Side-chain substitutions in a minibinder against a bacterial thioredoxin family protein

The target is a thioredoxin family protein from bacteria.

Target sequence: MRLPFKVLAIIVMLTSTARAELPAATATAVNQALSSGKPTLIDFGLRTCPVCKKMAPYLESLSNEYQGRANILFIDVRADQTTAQKFRVQMLPTQIFINPQGKEIQRHTGFMDKENIVKGLKSAGLK

Starting binder sequence: SDEEIEEFKRLIREFIEENYPDADSDDDDINKMIFIIRHKGKSIYFLGNTKTGDVDKIFELDQ

Co-folded model of the target and the binder:
């Protein structure tokens, strides 16, 4: 019966497009990033926030580009209010840049493009 | 209460005017930020437009 081969090929061709966004990080992932000896960006936001949506592909792209040299994490503040309160986040999106020693170097609120995100990571010790 | 919500909107609008006085981006998405007011054991979320100054409550969460 040769019909199964054509059906299988069609199913493979119907794969949905991948979203250009980071999965939400856990508090454990944040703790691991802060002790990793690498610079870290934590982006606090919501999936439904318009500015956050605009930034999502930039964060995903930079996470892939700097894999192994920087940690780039997204915190969904609705899912993890505790971490958002710990960092005293009052506006979304908020980007917090943390050096390899686990210390916050700076924070920014609102939209950041890729170039300014990279500058922030460099200020936090990205080489 | 409705009175407290309107006071929070006024405070957020004031903050926007002070900190984003020249926001004029044509990209509507860049102008829409979320503001979080923590009050009486709740987190109250507002959508604020940094270009127009419009502020609307969107939801609340228990802390």
């Amino acid at each position: 019966m040769r019909l199964p081969f054509k059906v299988l090929a069609i199913i493979v061709m119907l794969t949905s497009t991948a979203r250009a966004e980071l999965p939400a990080a856990t508090a454990t992932a944040v703790n691991q990033a802060l002790s990793s000896g690498k610079p870290t960006l934590i982006d606090f936001g919501l999936r439904t926030c318009p500015v956050c949506k605009k930034m999502a592909p930039y964060l995903e792209s930079l996470s892939n580009e700097y894999q192994g040299r920087a940690n780039i994490l997204f915190i969904d503040v609705r899912a993890d209010q505790t971490t958002a309160q710990k960092f005293r986040v009052q506006m979304l999106p908020t980007q917090i840049f943390i050096n390899p020693q686990g210390k916050e170097i700076q924070r920014h609120t609102g939209f950041m493009d890729k170039e300014n995100i990279v500058k922030g990571l460099k200020s936090a010790g990205l080489k | 209460s409705d009175e407290e919500i309107e006071e929070f909107k006024r405070l957020i609008r004031e903050f926007i005017e002070e900190n984003y006085p020249d926001a004029d981006s044509d990209d509507d998405d860049i102008n829409k930020m979320i503001f979080i007011i923590r009050h009486k054991g709740k987190s109250i979320y507002f959508l604020g437009n940094t270009k127009t100054g419009d502020v609307d409550k969107i939801f609340e969460l228990d802390q």

All structures and outcomes here come from computer prediction rather than measurement, and real binding may differ.

Round 1 gives the binder glutamine in place of Asp27, tyrosine in place of Arg38 and aspartate in place of Phe59. The calculation strongly disfavors this variant. Tyr38 hydrogen-bonds to the backbone of target Ala84 and Val89, but neutral Gln27 gives up a loop's salt bridge to target Lys54. In the third strand, Asp59 loses the ring's contacts with target Leu46 and Arg78. These losses probably outweigh anything the tyrosine offers.

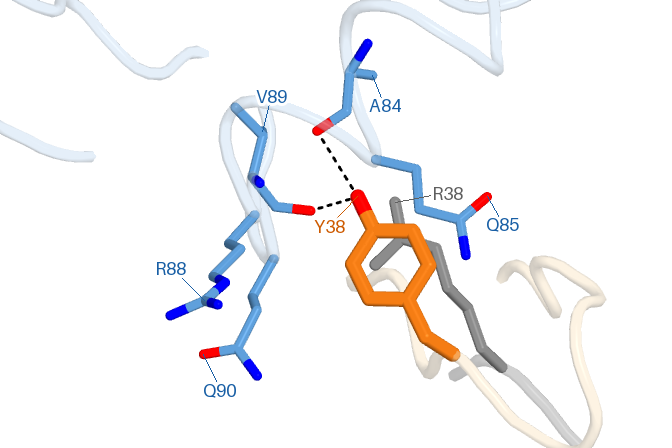
Tyrosine in place of Arg38 near target Ala84, Gln85 and Val89, with the old side chain gray, the new one orange and target residues blue. Throughout, dashed lines are the polar contacts of just the one model drawn; some don't hold up in repeat predictions, and the text doesn't count them.

Round 2 returns to the starting design, with leucine in place of Phe35 and phenylalanine in place of Leu47. The predicted effect is strongly negative. Leu35, in the first strand, still meets target Met91, and position 47 only grazes target Pro50, as before. The contacts do not explain the drop, although an aromatic ring may suit the methionine better than leucine does.

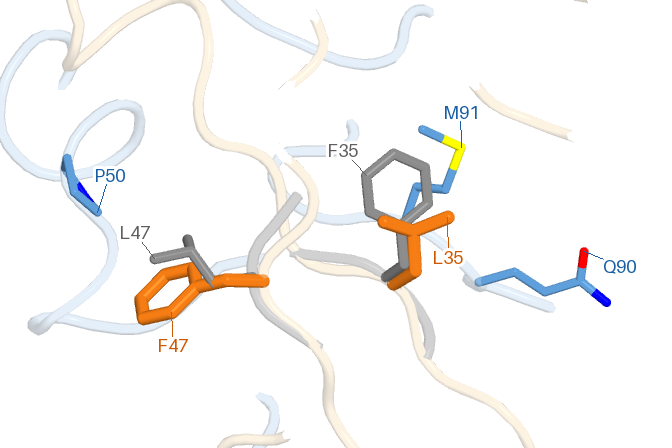
Leucine in place of Phe35 and phenylalanine in place of Leu47, with target Pro50, Gln90 and Met91.

Round 3 introduces leucine in place of Met33, valine in place of Ile34 and glutamate in place of Asp54. The variant is superior by the score and becomes the best design so far. Leu33 rests against target Val51, whereas methionine reached target Thr109 and Gly110. Val34, though smaller, keeps isoleucine's contacts with target Leu46, Cys49 and Leu92, including the backbone hydrogen bond to Leu92. Binder Glu54 lies outside the interface. A better fit of the first strand is plausible, but no single substitution can be credited.

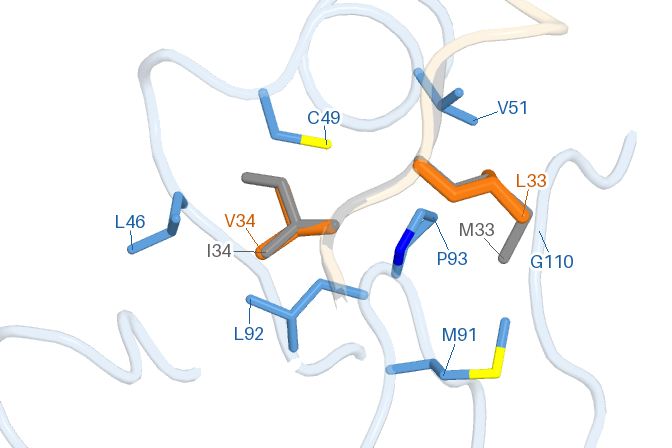
Valine in place of Ile34 and leucine in place of Met33, with target Leu46, Cys49, Val51 and Leu92.

Round 4 adds to that design valine in place of Phe15, tyrosine in place of Ile30, lysine in place of Phe35 and phenylalanine in place of Leu61. It is far inferior by the score. Tyr30 reaches target Lys54 as well as Phe111, and Phe61 keeps leucine's partners. However, Val15 in the helix scarcely reaches target Met91, and Lys35 puts a charged side chain against that methionine. Its new hydrogen bond to target Gln90 may be poor compensation for stripping the aromatic cover from Met91.

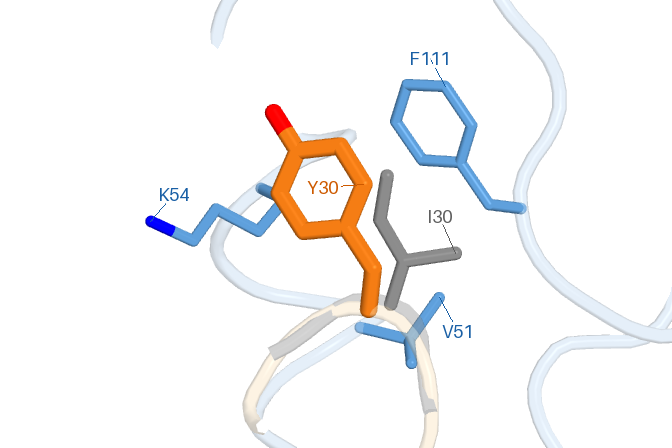
Tyrosine in place of Ile30, with target Val51, Lys54 and Phe111.

In round 5, the binder receives threonine in place of Val34 and proline in place of Phe59. The calculation disfavors the pair. Threonine resembles valine in shape but trades a methyl for a hydroxyl, and it holds target Leu92 while losing Leu46 and Cys49. Pro59 loses target Leu46 and Arg78, and nearby binder residues 61 and 62 let go of target Gln81. Proline lacks a backbone amide hydrogen and may distort the strand.

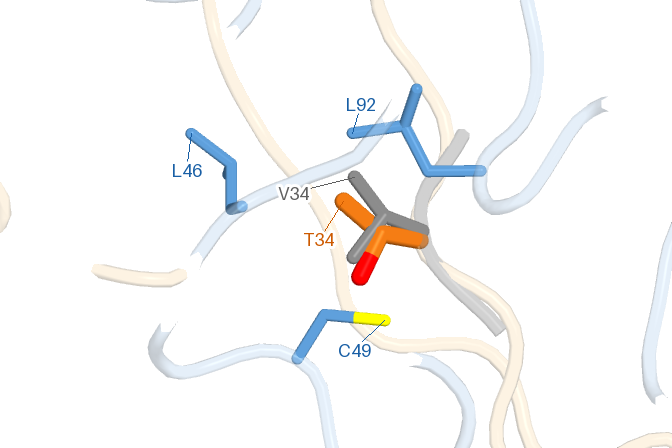
Threonine in place of Val34, with target Leu46, Cys49 and Leu92.

Round 6 combines lysine in place of Ile30, methionine in place of Val34 and leucine in place of Phe35. The predicted effect is large and negative. Each position keeps its target partners, so lost contacts are not the explanation. Lysine may be a poor neighbor for target Phe111, or methionine too long for position 34. Leu35 also appeared in round 2, which casts some suspicion on it.

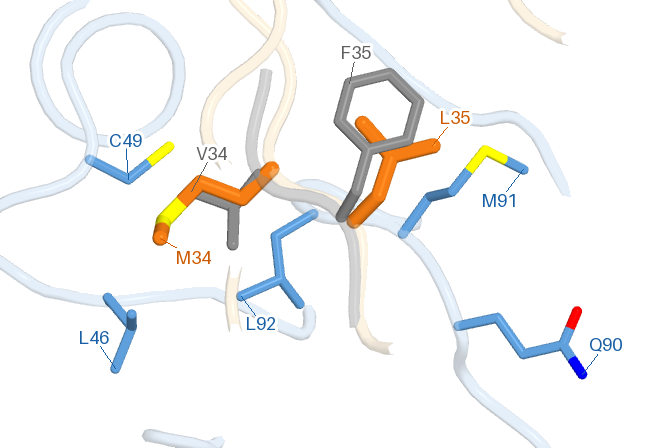
Methionine in place of Val34 and leucine in place of Phe35, with target Leu46, Cys49, Met91 and Leu92.

Round 7 brings lysine in place of Glu17, asparagine in place of Leu33, isoleucine in place of Val34 and glutamine in place of Leu61. The variant is strongly disfavored by the calculation. It cannot be placed reliably on the target, so its contacts are unknown. Isoleucine was accommodated in the starting design, making it an unlikely sole cause. Polar amides replace the leucines that met target Val51, Arg78 and Gln81, and either might contribute.

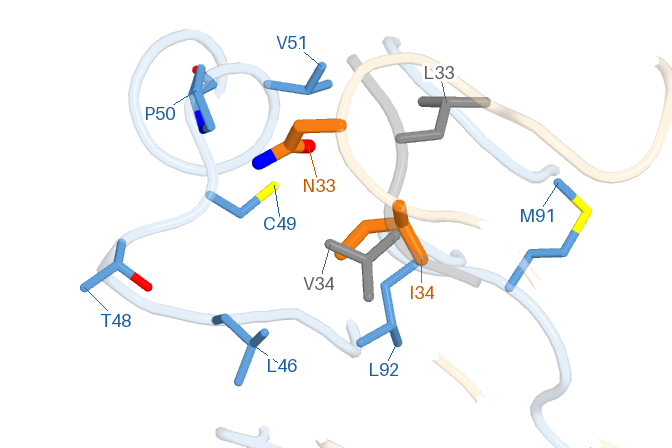
Isoleucine in place of Val34 and asparagine in place of Leu33, with target Cys49, Val51, Met91 and Leu92.

Round 8 uses tryptophan in place of Val34, leucine in place of Ile36, valine in place of Ser43 and threonine in place of Asp62. By the score, it is much inferior, and its position on the target is again uncertain. Binder Val34 and Ile36 had made backbone hydrogen bonds to target Leu92 and Gln90, respectively. A bulky indole could pry this strand away, and leucine is less suited to strands than the beta-branched isoleucine.

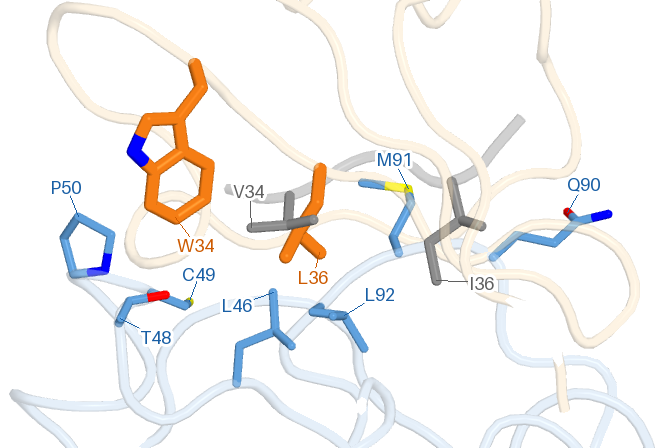
Tryptophan in place of Val34 and leucine in place of Ile36, laid onto the earlier design's pose beside target Leu46, Cys49, Gln90 and Leu92.

Round 9 puts leucine in place of Ile30 and phenylalanine in place of Tyr45. The predicted effect is positive, and both are carried forward in the best design so far. Leu30 keeps target Phe111 and also lies against target Lys54, whose long side chain offers a nonpolar surface. Phe45, in the second strand, meets target Val77 just as tyrosine did. The wider reach of the loop may explain the gain, but the substitutions are not separated here.

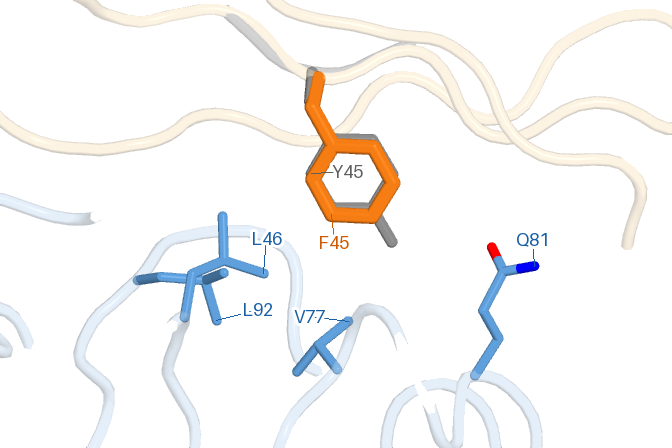
Phenylalanine in place of Tyr45, with target Leu46, Val77, Gln81 and Leu92.

Round 10 tries methionine in place of Leu47 and glutamate in place of Asp56. The predicted effect is neutral, and neither is kept. Met47 settles against target Pro50, which leucine only brushed, while position 56 stays clear of the target. An added contact need not improve a design.

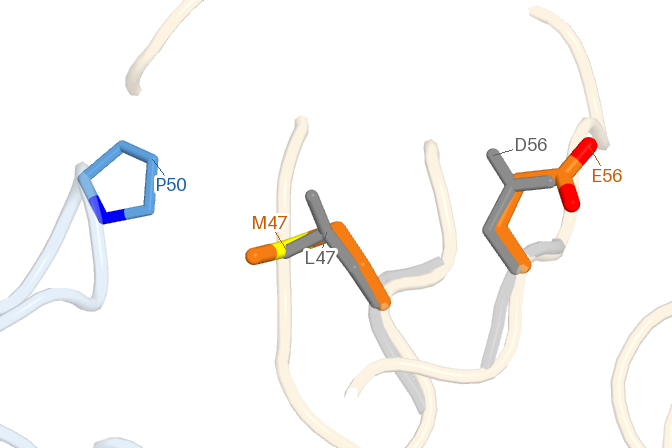
Methionine in place of Leu47 and glutamate in place of Asp56, with target Pro50.

Round 11 has glutamate in place of Asp27, alanine in place of Arg38 and tyrosine in place of Phe45. The variant is about equal by the score and is set aside. Glu27 preserves the salt bridge to target Lys54, and Tyr45 still meets target Val77. Ala38 abandons target Gln85 and the hydrogen bond to the backbone of target Val89, suggesting that the arginine is dispensable.

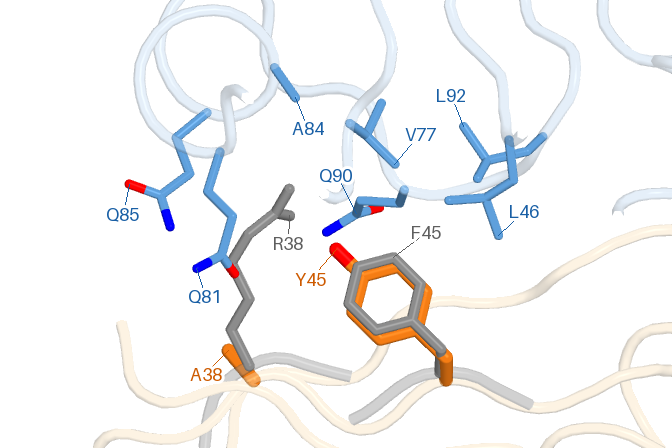
Tyrosine in place of Phe45 and alanine in place of Arg38, with target Val77, Gln81 and Gln85.

Round 12 introduces glutamine in place of Leu30, phenylalanine in place of Ile36, tryptophan in place of Phe45 and leucine in place of Phe59. The calculation heavily disfavors the set and finds no dependable binding arrangement. Larger side chains at 36 and 45 could crowd target Leu92 and Val77, while the other substitutions remove nonpolar surface that met target Phe111 and Leu46. The cause cannot be singled out.

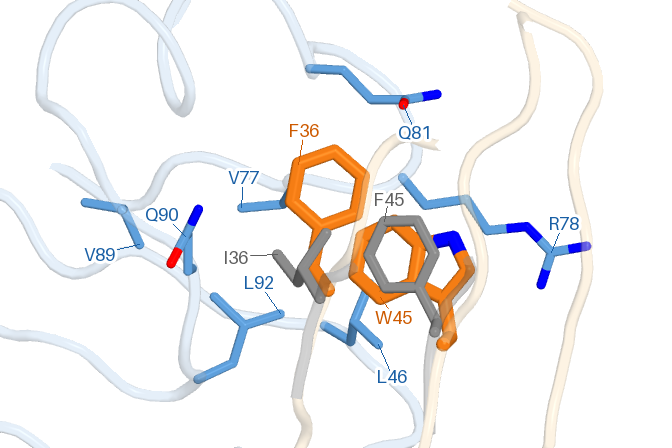
Phenylalanine in place of Ile36 and tryptophan in place of Phe45, with target Leu46, Val77, Gln90 and Leu92.

In round 13, the substitutions are histidine in place of Phe15, isoleucine in place of Leu33, tyrosine in place of Phe59 and methionine in place of Gln63. The result is inferior by the score. Positions 33 and 63 touch the target only lightly, before and after. The more polar His15 still meets target Met91, but binder Tyr20 no longer does, and Tyr59 keeps target Arg78 while losing Leu46. Thinner cover over these hydrophobic residues may be responsible.

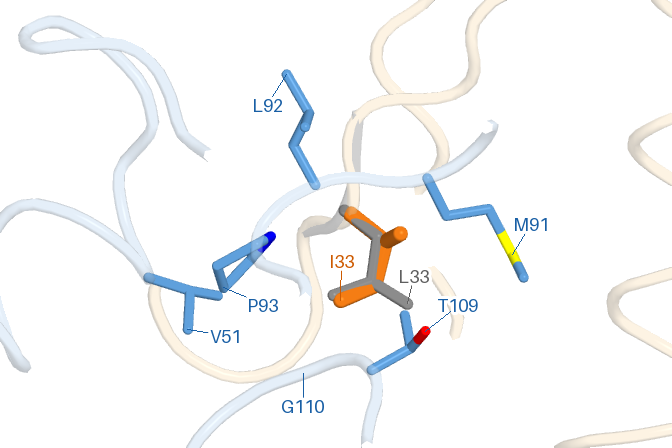
Isoleucine in place of Leu33, with target Val51, Met91, Thr109 and Gly110.

Round 14 takes tyrosine in place of Glu7, aspartate in place of Glu54, phenylalanine in place of Lys57 and glutamine in place of Leu61. The calculation shows no real preference, so the best design so far stands. Only position 61 is at the interface, where glutamine keeps target Arg78 and Gln81 and adds a hydrogen bond to the Arg78 backbone. Binder Phe59 slips off target Leu46 with no net penalty, so that contact alone probably does not account for the value of its ring.

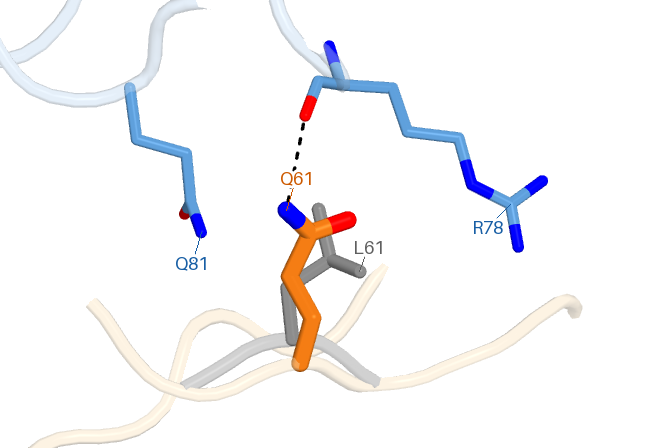
Glutamine in place of Leu61, with target Arg78 and Gln81.

Round 15 places methionine at Lys32 and leucine at both Val34 and Phe35. The predicted effect is sharply negative. Met32 loses lysine's contact with target Pro50 and only skims target Val51. Both leucines keep their target partners, but binder Tyr20 leaves target Met91. Leu35 is once more part of a large decline, consistent with a need for the ring, though it is never tested alone.

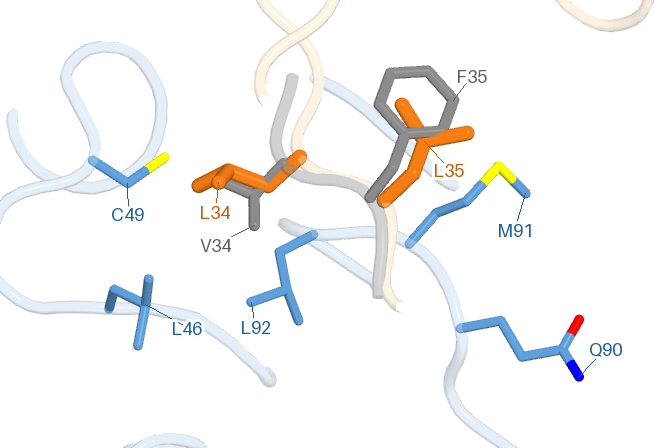
Leucine in place of Val34 and Phe35, with target Leu46, Cys49, Met91 and Leu92.

Round 16 sets lysine in place of Phe15, glutamine in place of Ser43, tyrosine in place of Phe59 and asparagine in place of Leu61. This variant is far inferior by the score. Gln43 retains serine's hydrogen bond to target Gln81, but Lys15 brings a charge beside target Met91. Tyr59 again loses target Leu46, the short Asn61 loses target Arg78, and binder Asp62 no longer bonds to Gln81. Both the Met91 patch and the third strand's hold appear to suffer.

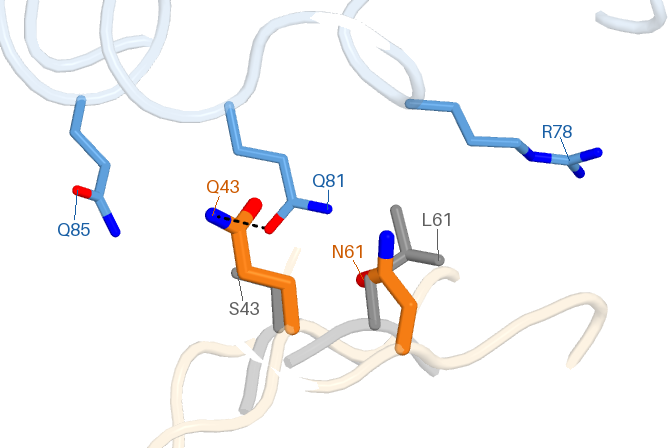
Asparagine in place of Leu61 and glutamine in place of Ser43, with target Arg78, Gln81 and Gln85.

Round 17 brings leucine in place of Asn31, tyrosine in place of Ile44, glutamate in place of Asp56 and proline in place of Asp62. The calculation favors this set, which becomes the best design so far. Positions 31, 44 and 56 make no lasting contact with the target, and Pro62 keeps the backbone hydrogen bond to target Gln81. Binder Leu47 now rests on target Pro50, but a similar contact brought no gain in round 10. The benefit may instead arise within the binder's own fold.

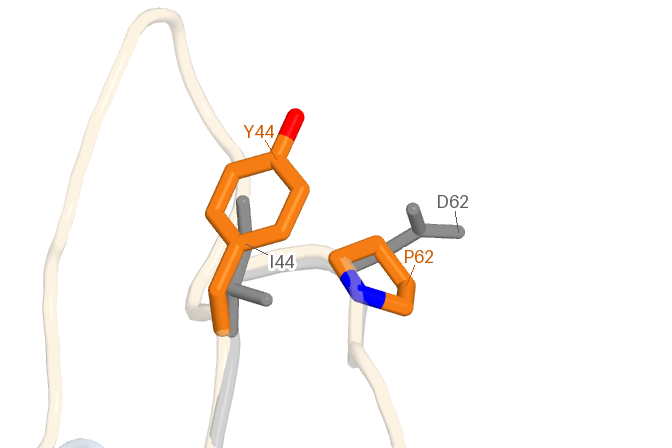
Proline in place of Asp62 and tyrosine in place of Ile44, with no target residue close enough to be drawn.

Round 18 tests lysine in place of Glu17, tyrosine in place of Phe45, glutamate in place of Leu47 and leucine in place of Ile58. The predicted effect is negligible, and none is retained. Tyr45 keeps target Val77 and adds a hydrogen bond to target Gln81, while Glu47 largely withdraws from target Pro50. Positions 17 and 58 remain off the interface. Since Lys17, Gln61 and Ile34 have now each been tolerated elsewhere, Asn33 is the likeliest suspect in round 7.

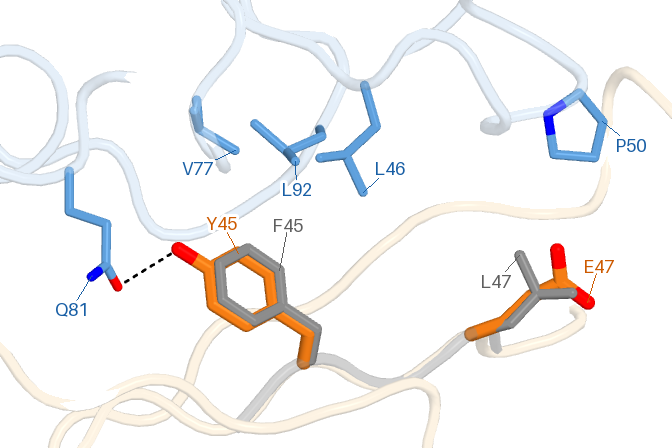
Tyrosine in place of Phe45 and glutamate in place of Leu47, with target Pro50, Val77 and Gln81.

The overall best is the round 17 design, which also carries the substitutions of rounds 3 and 9. It is far superior to the start by the score, and its interface is predicted with confidence.

Final binder sequence: SDEEIEEFKRLIREFIEENYPDADSDDDDLLKLVFIIRHKGKSYFFLGNTKTGEVEKIFELPQ

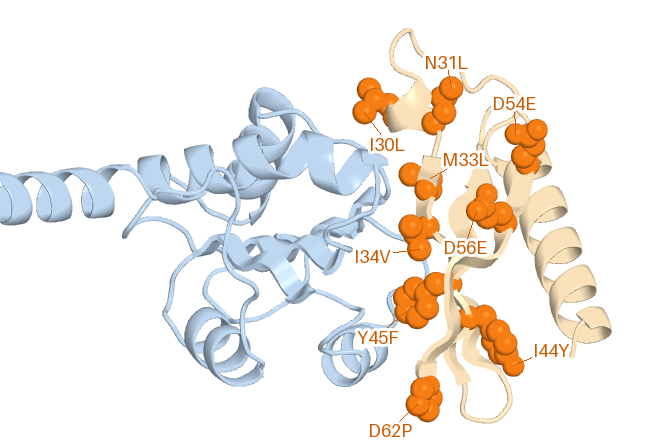
The final complex, with the target pale blue, the binder pale orange and side chains that differ from the start as orange spheres.

The predictions favor a binder whose first strand makes backbone hydrogen bonds to target Gln90 and Leu92. Compact, beta-branched hydrophobic residues suit this strand, with Val34 against target Leu46, Cys49 and Leu92, and Ile36 beside it. They also favor phenylalanine at binder positions 15 and 35 around target Met91, and at 59 near target Leu46 and Arg78. In the loop, an acidic residue at 27 pairs with target Lys54, and Leu30 covers Lys54 and Phe111. Position 45 accepts phenylalanine or tyrosine against target Val77, position 61 accepts leucine or glutamine, and positions 38 and 47 appear permissive.

The changes to avoid, judging from substitutions made in groups, are bulky or polar residues at 34, a polar residue at 30 or 33, replacement of Ile36, and loss of Phe15, Phe35 or Phe59. Extra hydrogen bonds are not predicted to make up for disrupting this hydrophobic core.